The surface that this antibody Fv covers on UPF0125 protein I596_2553, from Rhodanobacteraceae, is formed mainly by a strand and a neighboring helix. It mixes nonpolar side chains with histidines, a glutamate and arginines.

Target sequence: MAEPSIRVEIAYADAAHQFLAEHRFAAGTTLAQALEASEVDRICRITWRTLAVGVWSRQAAPDTVLADGDRIEIYRPLKADPKDARRRRAAKGKPPRQP

Starting binder: VH: EVKLVESGGGLVQPGGSLKLSCATSGFTFSDYFMYWVRQNSEKRLEWVAFITSLLDTKFYADIVKGRFTISRDNAKNTLYLQMSRLKSEDTAMYYCTRAKIIEDPGEPPIDFLEDWGQGTLVTVSA VL: DIQMTQTTSSLSASLGDRVTISCRASQDISKNLNWYQQKPDGTVKLLIFYASNLGSGVPSRFSGSGSGTDYSLTISNLEQEDIATYFCQQSYAISVTFGGGTKLEIL

Predicted starting complex, target first:
């Protein structure tokens, strides 16, 4: 068998876009490299570098080195419902941190 | 000059299979998203599938999922559509199209089907 | 899927006329709306992308406008070569969809 590539799943969803793709990358591939190669921005009409991004629900930097079986999650921008925004401000007193 | 030439259409019985080809020239094929779009006898245009440039990620219309497979061969500058378990509803003119995507800083990408081939006719009839 | 509606399926006009073709999306598509011309011989060409930008080589008598759910294509000073069917298409969603087309005939 060839020496390892890693399997990485990339996920993004909003009302009009359901993106879920799994690809193999060379060991040592970073989060930014995987997202650029996936072309998720072009497919989903987003700019991932301006969005919160995580690996298995933990925020991750663009230079994070990926491991086999990792899942990259791109979080859509929050559109504040005025009712939801008032409830959140009352509960926290400041803008929510993104995941 | 951008050229897209479809071939492989024909008459096939329900349940049959066909493989369509789209020979391309005049551009760097591997840089572009490629689409199949079909036009039925009622003249309605329907998206069938597209394939991305870097990782060959494939997307399909719901009505063809599991029956059709889009693929590309960048060494031959050729796009393919493998069609299986064909139904009468698949009767259409099948167009190969090249997508162009414009990316400006700070703006979401926009895309459109800039170039279309002449089409190849698929007829599914008992 | 985002449904695209062109309520006028057929339109007749005279040379030199100004015609407007409407297209409505079932939801906001943020100007991700393209227009295509299909000639009687079946050839398809891009006319307008992103609601209002002219495609390469498209005469300036073609124009597009709209936002949100409502879009239109205008052809000023109609010419014989404009006999065609005109399709709108949303490119907002991954599943791109087309309107039913508007066939333009010259009286």

All the structures and binding outcomes here come from computation, and none from measurement. Numbering is sequential along each chain.

Trial 1 is heavy-chain F33N + light-chain S91A. The phenylalanine rests against target E39, R42 and I43, and the serine's backbone hydrogen-bonds to target R45. The pair is predicted to be unfavorable for binding. Alanine keeps the backbone bond, but asparagine only grazes E39 and R42, and heavy-chain S53 and L54 each lose a hydrogen bond to E39. Losing the ring's packing is the likelier cause.

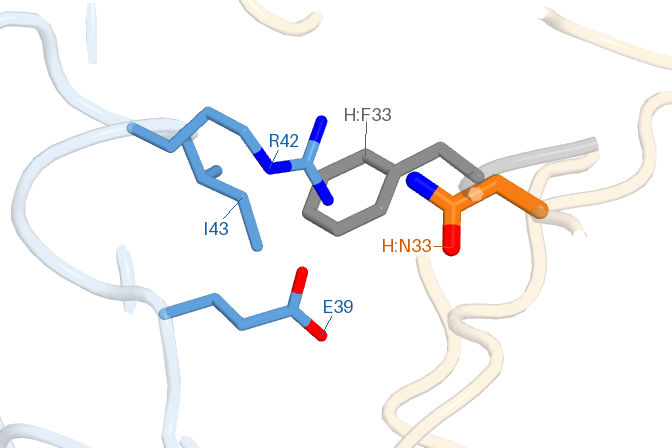
Heavy-chain F33N beside target E39, R42 and I43, with the old side chain gray, the new one orange and the target blue. Only one of the repeated predictions is pictured each time, with dashes for its possible hydrogen bonds; the text follows the consensus of the predictions, so the two can differ.

Trial 2, heavy-chain T52N + S53T, changes a threonine that touches target I43 and a serine that hydrogen-bonds to target E39 through backbone and side chain. Adding these swaps should make binding much weaker. The variant cannot be placed reliably, so contacts offer no explanation.

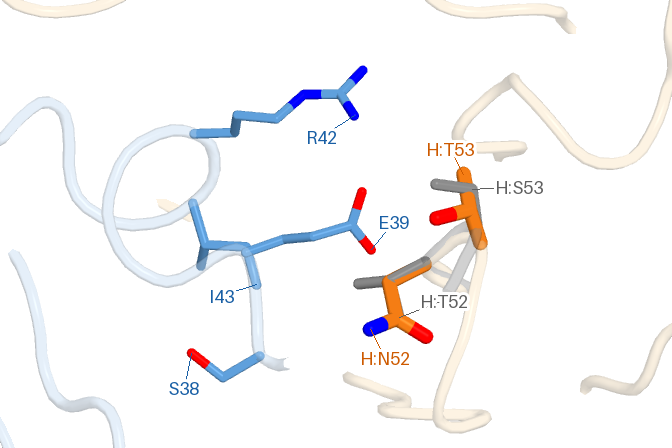
Heavy-chain T52N + S53T, overlaid on the earlier pose, with target S38, E39, R42 and I43.

Trial 3, heavy-chain F33I + E103L, replaces the ring over target E39, R42 and I43 and a glutamate salt-bridged to R42. If the binder takes on both, its engagement is expected to be severely impaired. No dependable structure emerges, and the blame cannot be divided.

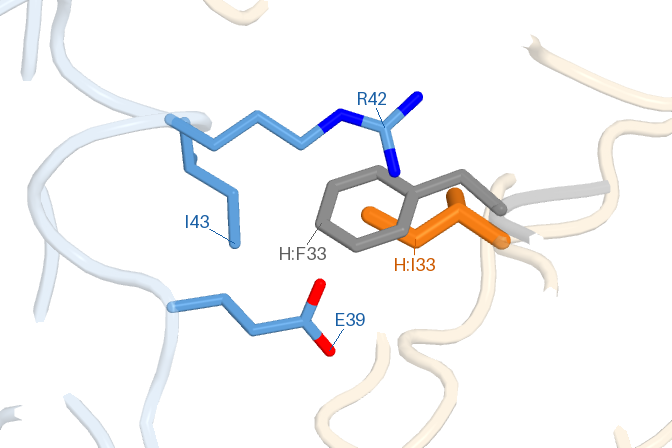
Heavy-chain F33I with target E39, R42 and I43.

Trial 4 is heavy-chain L55I + D111S. The leucine lies against target H23, F25 and A37, and the aspartate pairs with target R45. As modelled, the variant looks neither better nor worse than the best design so far, and it is not kept. Isoleucine retains the packing and adds target S38, while R45 loses both the salt bridge and its bond to light-chain S91. Gain and loss may cancel, or both may be small.

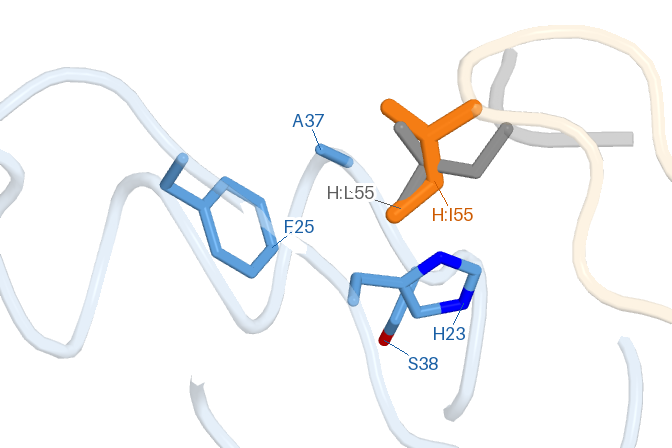
Heavy-chain L55I with target H23, F25, A37 and S38.

Trial 5 alters a threonine hydrogen-bonded to target H23 and a phenylalanine spanning target F19 and I43. Heavy-chain T57S + F59L is computed to give a far poorer binder. Its placement is uncertain, though two smaller side chains could leave the target's strand poorly covered.

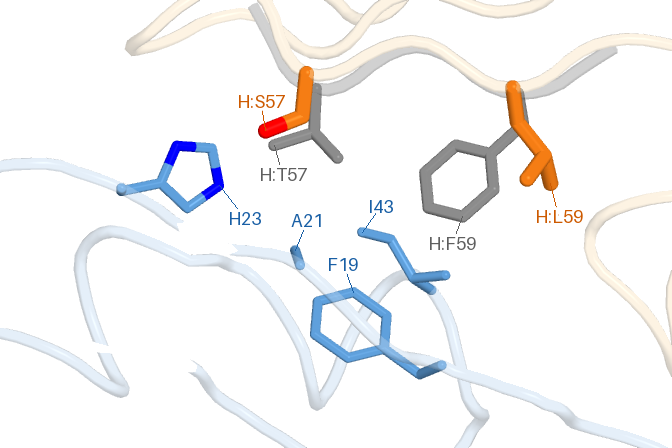
Heavy-chain T57S + F59L, overlaid on the earlier pose, with target F19, A21, H23 and I43.

Trial 6, heavy-chain S53L + E103M, exchanges the hydroxyl bonded to target E39 and the carboxylate paired with target R42. The predicted outcome is a large loss of binding. There is no trustworthy pose, but neither new side chain could make the polar bond of its predecessor.

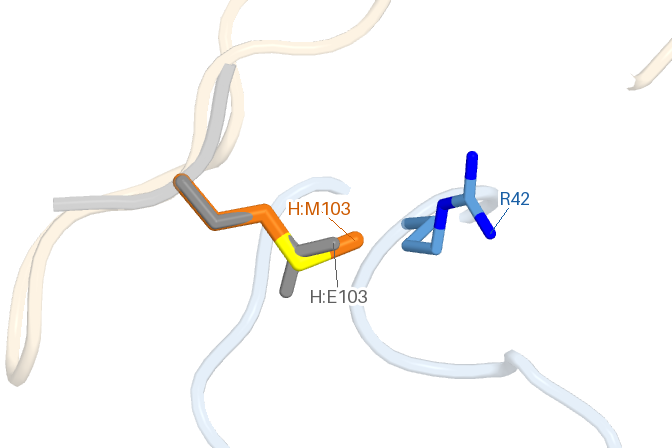
Heavy-chain E103M, overlaid on the earlier pose, with target R42.

Trial 7 is heavy-chain F33Y + light-chain I94W. Both old residues touch target I43, with the phenylalanine also on E39 and R42 and the isoleucine on H17. The pair is predicted to be strongly unfavorable. Tyrosine hydrogen-bonds to E39 but leaves R42, and tryptophan bonds to the backbone of target Q18. Meanwhile heavy-chain S53 and L54 each lose a bond to E39. The extra bulk may displace the binder at a cost the new bonds cannot repay.

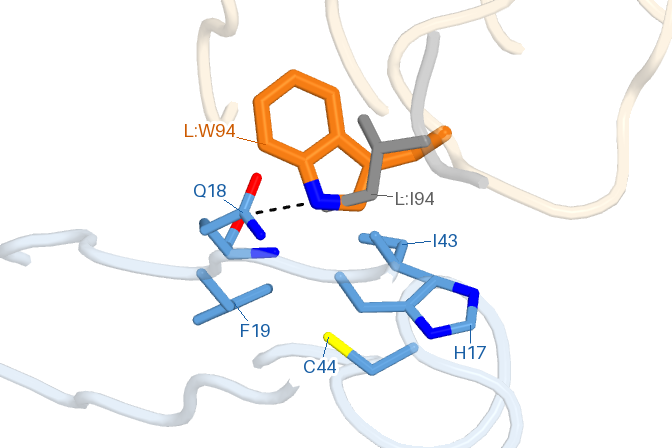
Light-chain I94W with target H17, Q18, F19 and I43.

Trial 8, heavy-chain F33L + I101Y, changes two residues that lean on target R42, the first also on E39 and I43. Modelled binding should be about the same, and the starting design stays. Both new residues contact R42, whose salt bridge passes from heavy-chain E103 to heavy-chain D111. This rearrangement may offset leucine's narrower reach, so the ring appears replaceable in this setting.

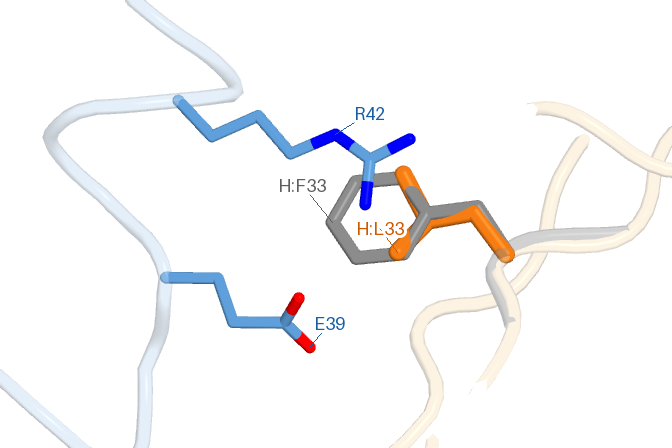
Heavy-chain F33L with target E39 and R42, the old binder overlaid on the new pose.

Trial 9, heavy-chain L55F + F59E, involves the leucine on target H23, F25 and A37 and the ring on target F19 and I43. With these swaps, engagement is expected to be greatly impaired. No reliable arrangement is found, although a charge facing nonpolar F19 and I43 is a plausible liability.

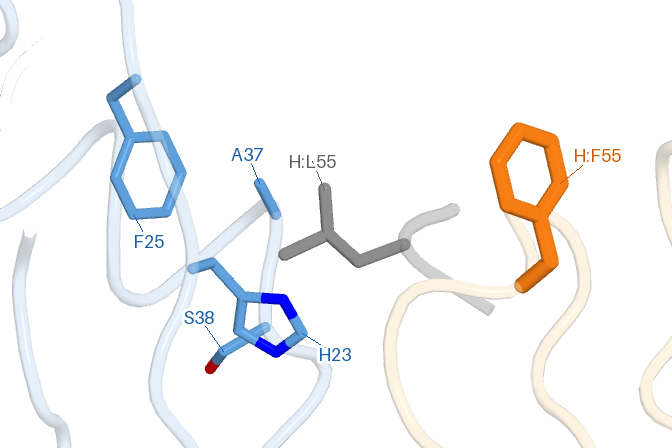
Heavy-chain L55F, overlaid on the earlier pose, with target H23, F25, A37 and S38.

Trial 10 is heavy-chain D111W + light-chain Q27L. The aspartate forms a salt bridge with target R45, while the glutamine has no lasting contact. In prediction, this looks like a much worse binder, and its position is unresolved. Because serine at heavy-chain 111 is tolerated in trial 4, tryptophan's bulk is a likelier cause than the missing charge alone.

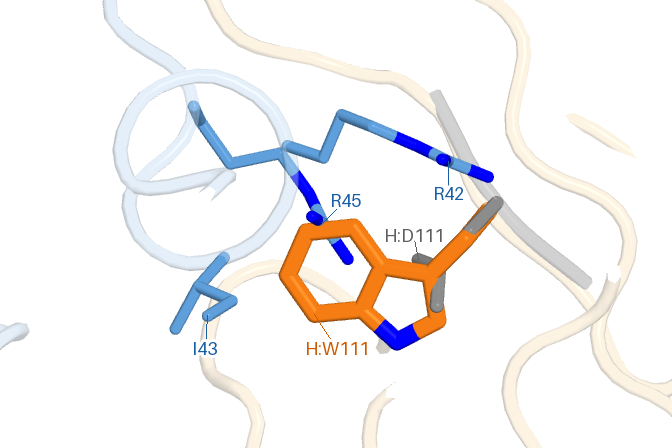
Heavy-chain D111W, overlaid on the earlier pose, with target R42, I43 and R45.

Trial 11 changes the serine bonded to target E39 and the isoleucine against target H17 and I43. Heavy-chain S53T + light-chain I94P is computed to give a poorer binder. The pose moves, yet both new residues keep the old contacts, which therefore do not explain the decline.

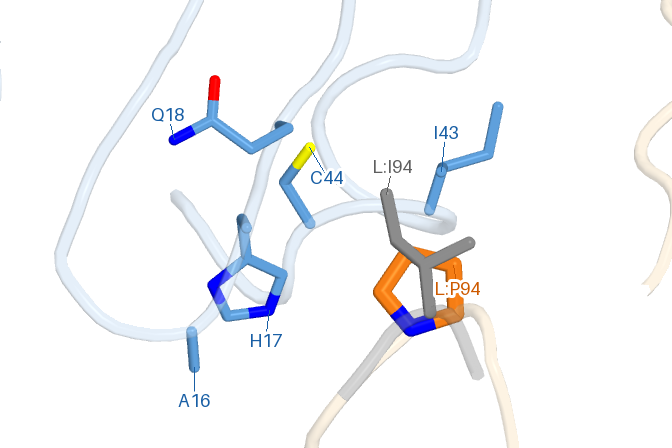
Light-chain I94P with target A16, H17, Q18 and I43.

Trial 12, heavy-chain T52G + F59L, changes two residues touching target I43, the second also touching F19. The predicted outcome is a large loss of binding. Glycine only brushes target E39, and leucine only brushes Q18 and I43. Heavy-chain T57 gains contacts, but heavy-chain I101 and P109 come away from target R42. Thinner packing around I43 probably lets the binder slip.

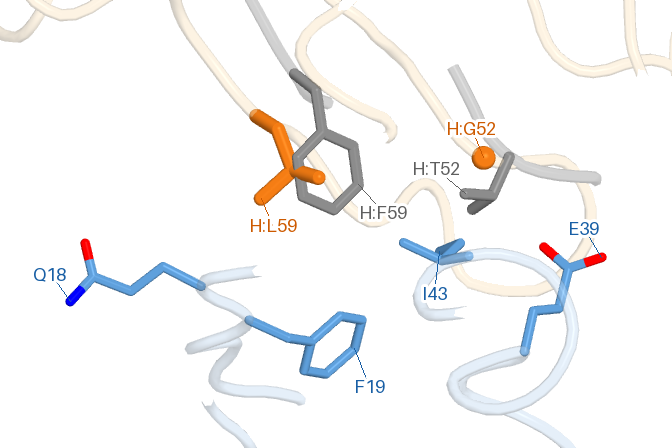
Heavy-chain T52G + F59L with target Q18, F19, E39 and I43.

Trial 13, still on the starting design, is heavy-chain L54K + P105E. The leucine touches target A37 and E39 and bonds to E39 through its backbone, while the proline has no steady partner. The pair is predicted to be favorable and is carried forward. Lysine gives up A37 but keeps the E39 contacts, and the glutamate lightly touches target K92. Each new charge lies near an opposite one, which may help, though neither swap is tested alone.

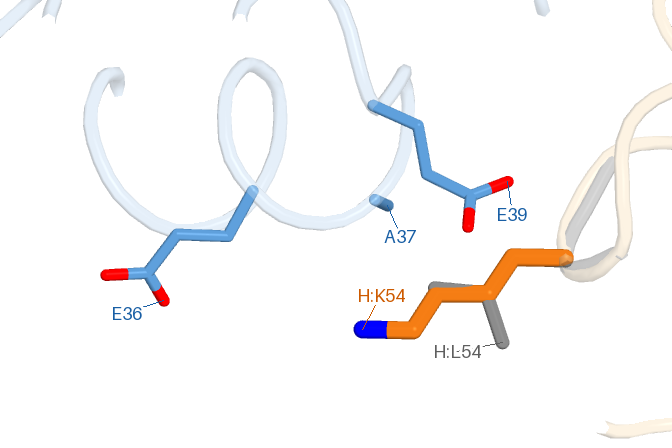
Heavy-chain L54K with target E36, A37 and E39, the old binder overlaid on the new pose.

Trial 14 is heavy-chain D104E + light-chain S30N. The aspartate grazes target R97, and the serine makes no consistent contact. Adding them to the best design so far should leave predicted binding essentially unchanged, and they are dropped. Neither new residue holds a contact, as might be expected of conservative changes at the rim.

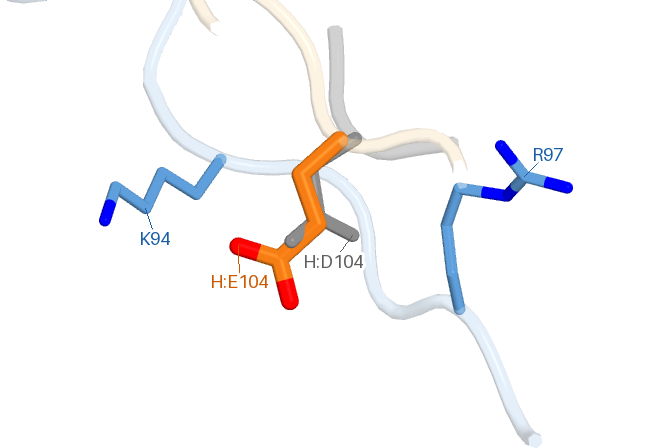
Heavy-chain D104E with target K94 and R97, the old binder overlaid on the new pose.

Trial 15 is heavy-chain T57L + light-chain N32Y. The threonine touches and hydrogen-bonds to target H23, and the asparagine just reaches target R45. If the binder takes on both, its engagement is expected to be enhanced, and this becomes the best design so far. Leucine settles against target A21 and S38, and tyrosine lies against R45, which also gains a backbone bond from heavy-chain P109. Target R42 trades heavy-chain E103 for D111, and heavy-chain T52 leaves target I43. Broader packing probably outweighs the lost hydrogen bond, but the credit cannot be split.

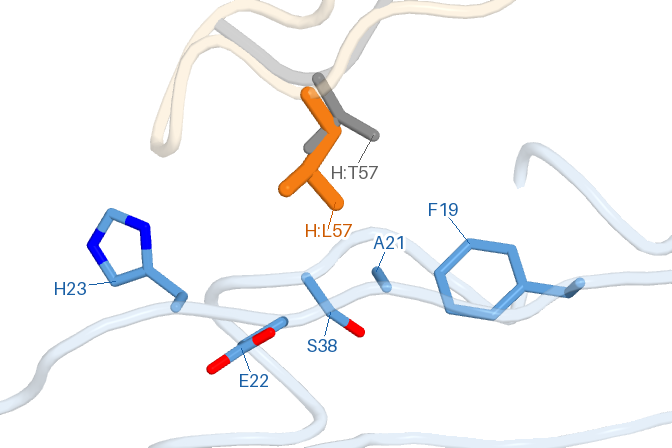
Heavy-chain T57L with target F19, A21, H23 and S38.

Trial 16, heavy-chain F50Y + F112K, changes one ring resting on target I43 and another without a stable contact. As modelled, the variant looks on a level with the best design so far, and it is not kept. Tyrosine only skims I43, lysine finds no partner, and heavy-chain L57 gains contact with target F19, perhaps in compensation.

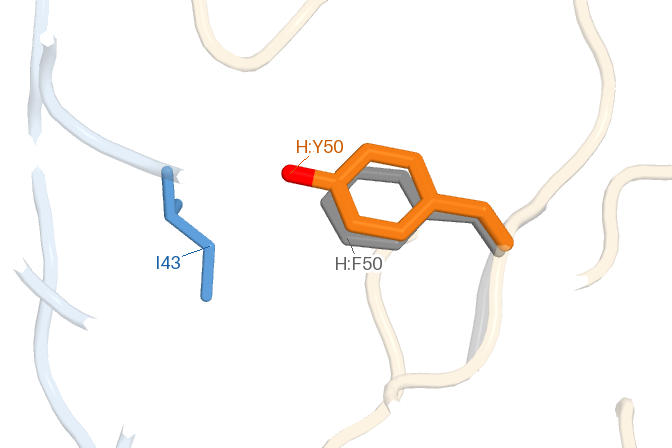
Heavy-chain F50Y with target I43.

The best design overall carries heavy-chain L54K + T57L + P105E and light-chain N32Y. It is predicted to bind far better than the starting design, with a confidently modelled interface.

Final binder: VH: EVKLVESGGGLVQPGGSLKLSCATSGFTFSDYFMYWVRQNSEKRLEWVAFITSKLDLKFYADIVKGRFTISRDNAKNTLYLQMSRLKSEDTAMYYCTRAKIIEDEGEPPIDFLEDWGQGTLVTVSA VL: DIQMTQTTSSLSASLGDRVTISCRASQDISKYLNWYQQKPDGTVKLLIFYASNLGSGVPSRFSGSGSGTDYSLTISNLEQEDIATYFCQQSYAISVTFGGGTKLEIL

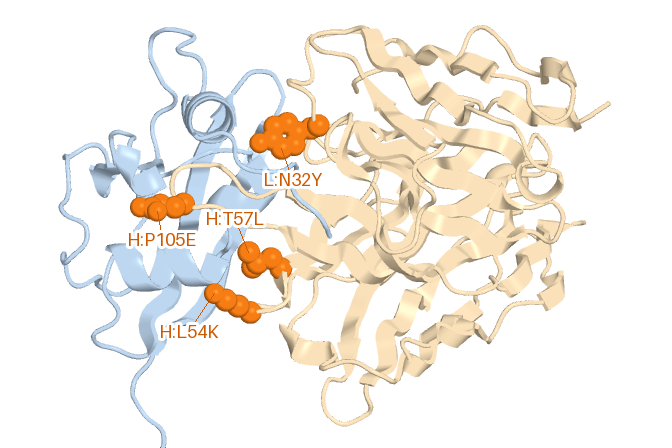
The final complex, with the target pale blue, the binder pale orange and side chains that differ from the start as orange spheres.

The predictions favor nonpolar cover for target I43 and F19, supplied by heavy-chain F33, F50 and F59 and light-chain I94. Aliphatic side chains at heavy-chain 55 and 57 extend that cover over target A21, H23 and F25. Target E39 is best served by serine at heavy-chain 53 and backbone bonds from 53 and 54, possibly aided by lysine at 54 and, farther away, glutamate at 105. Target R42 and R45 take packing from heavy-chain I101 and P109 and light-chain Y32, with an acidic partner at heavy-chain 111, although individual salt bridges appear dispensable.

The patterns to avoid, all inferred from paired swaps, are shrinking the side chains around target I43 or making them strongly polar, replacing heavy-chain S53 or F59, making heavy-chain E103 nonpolar, and placing tryptophan at heavy-chain 111 or light-chain 94.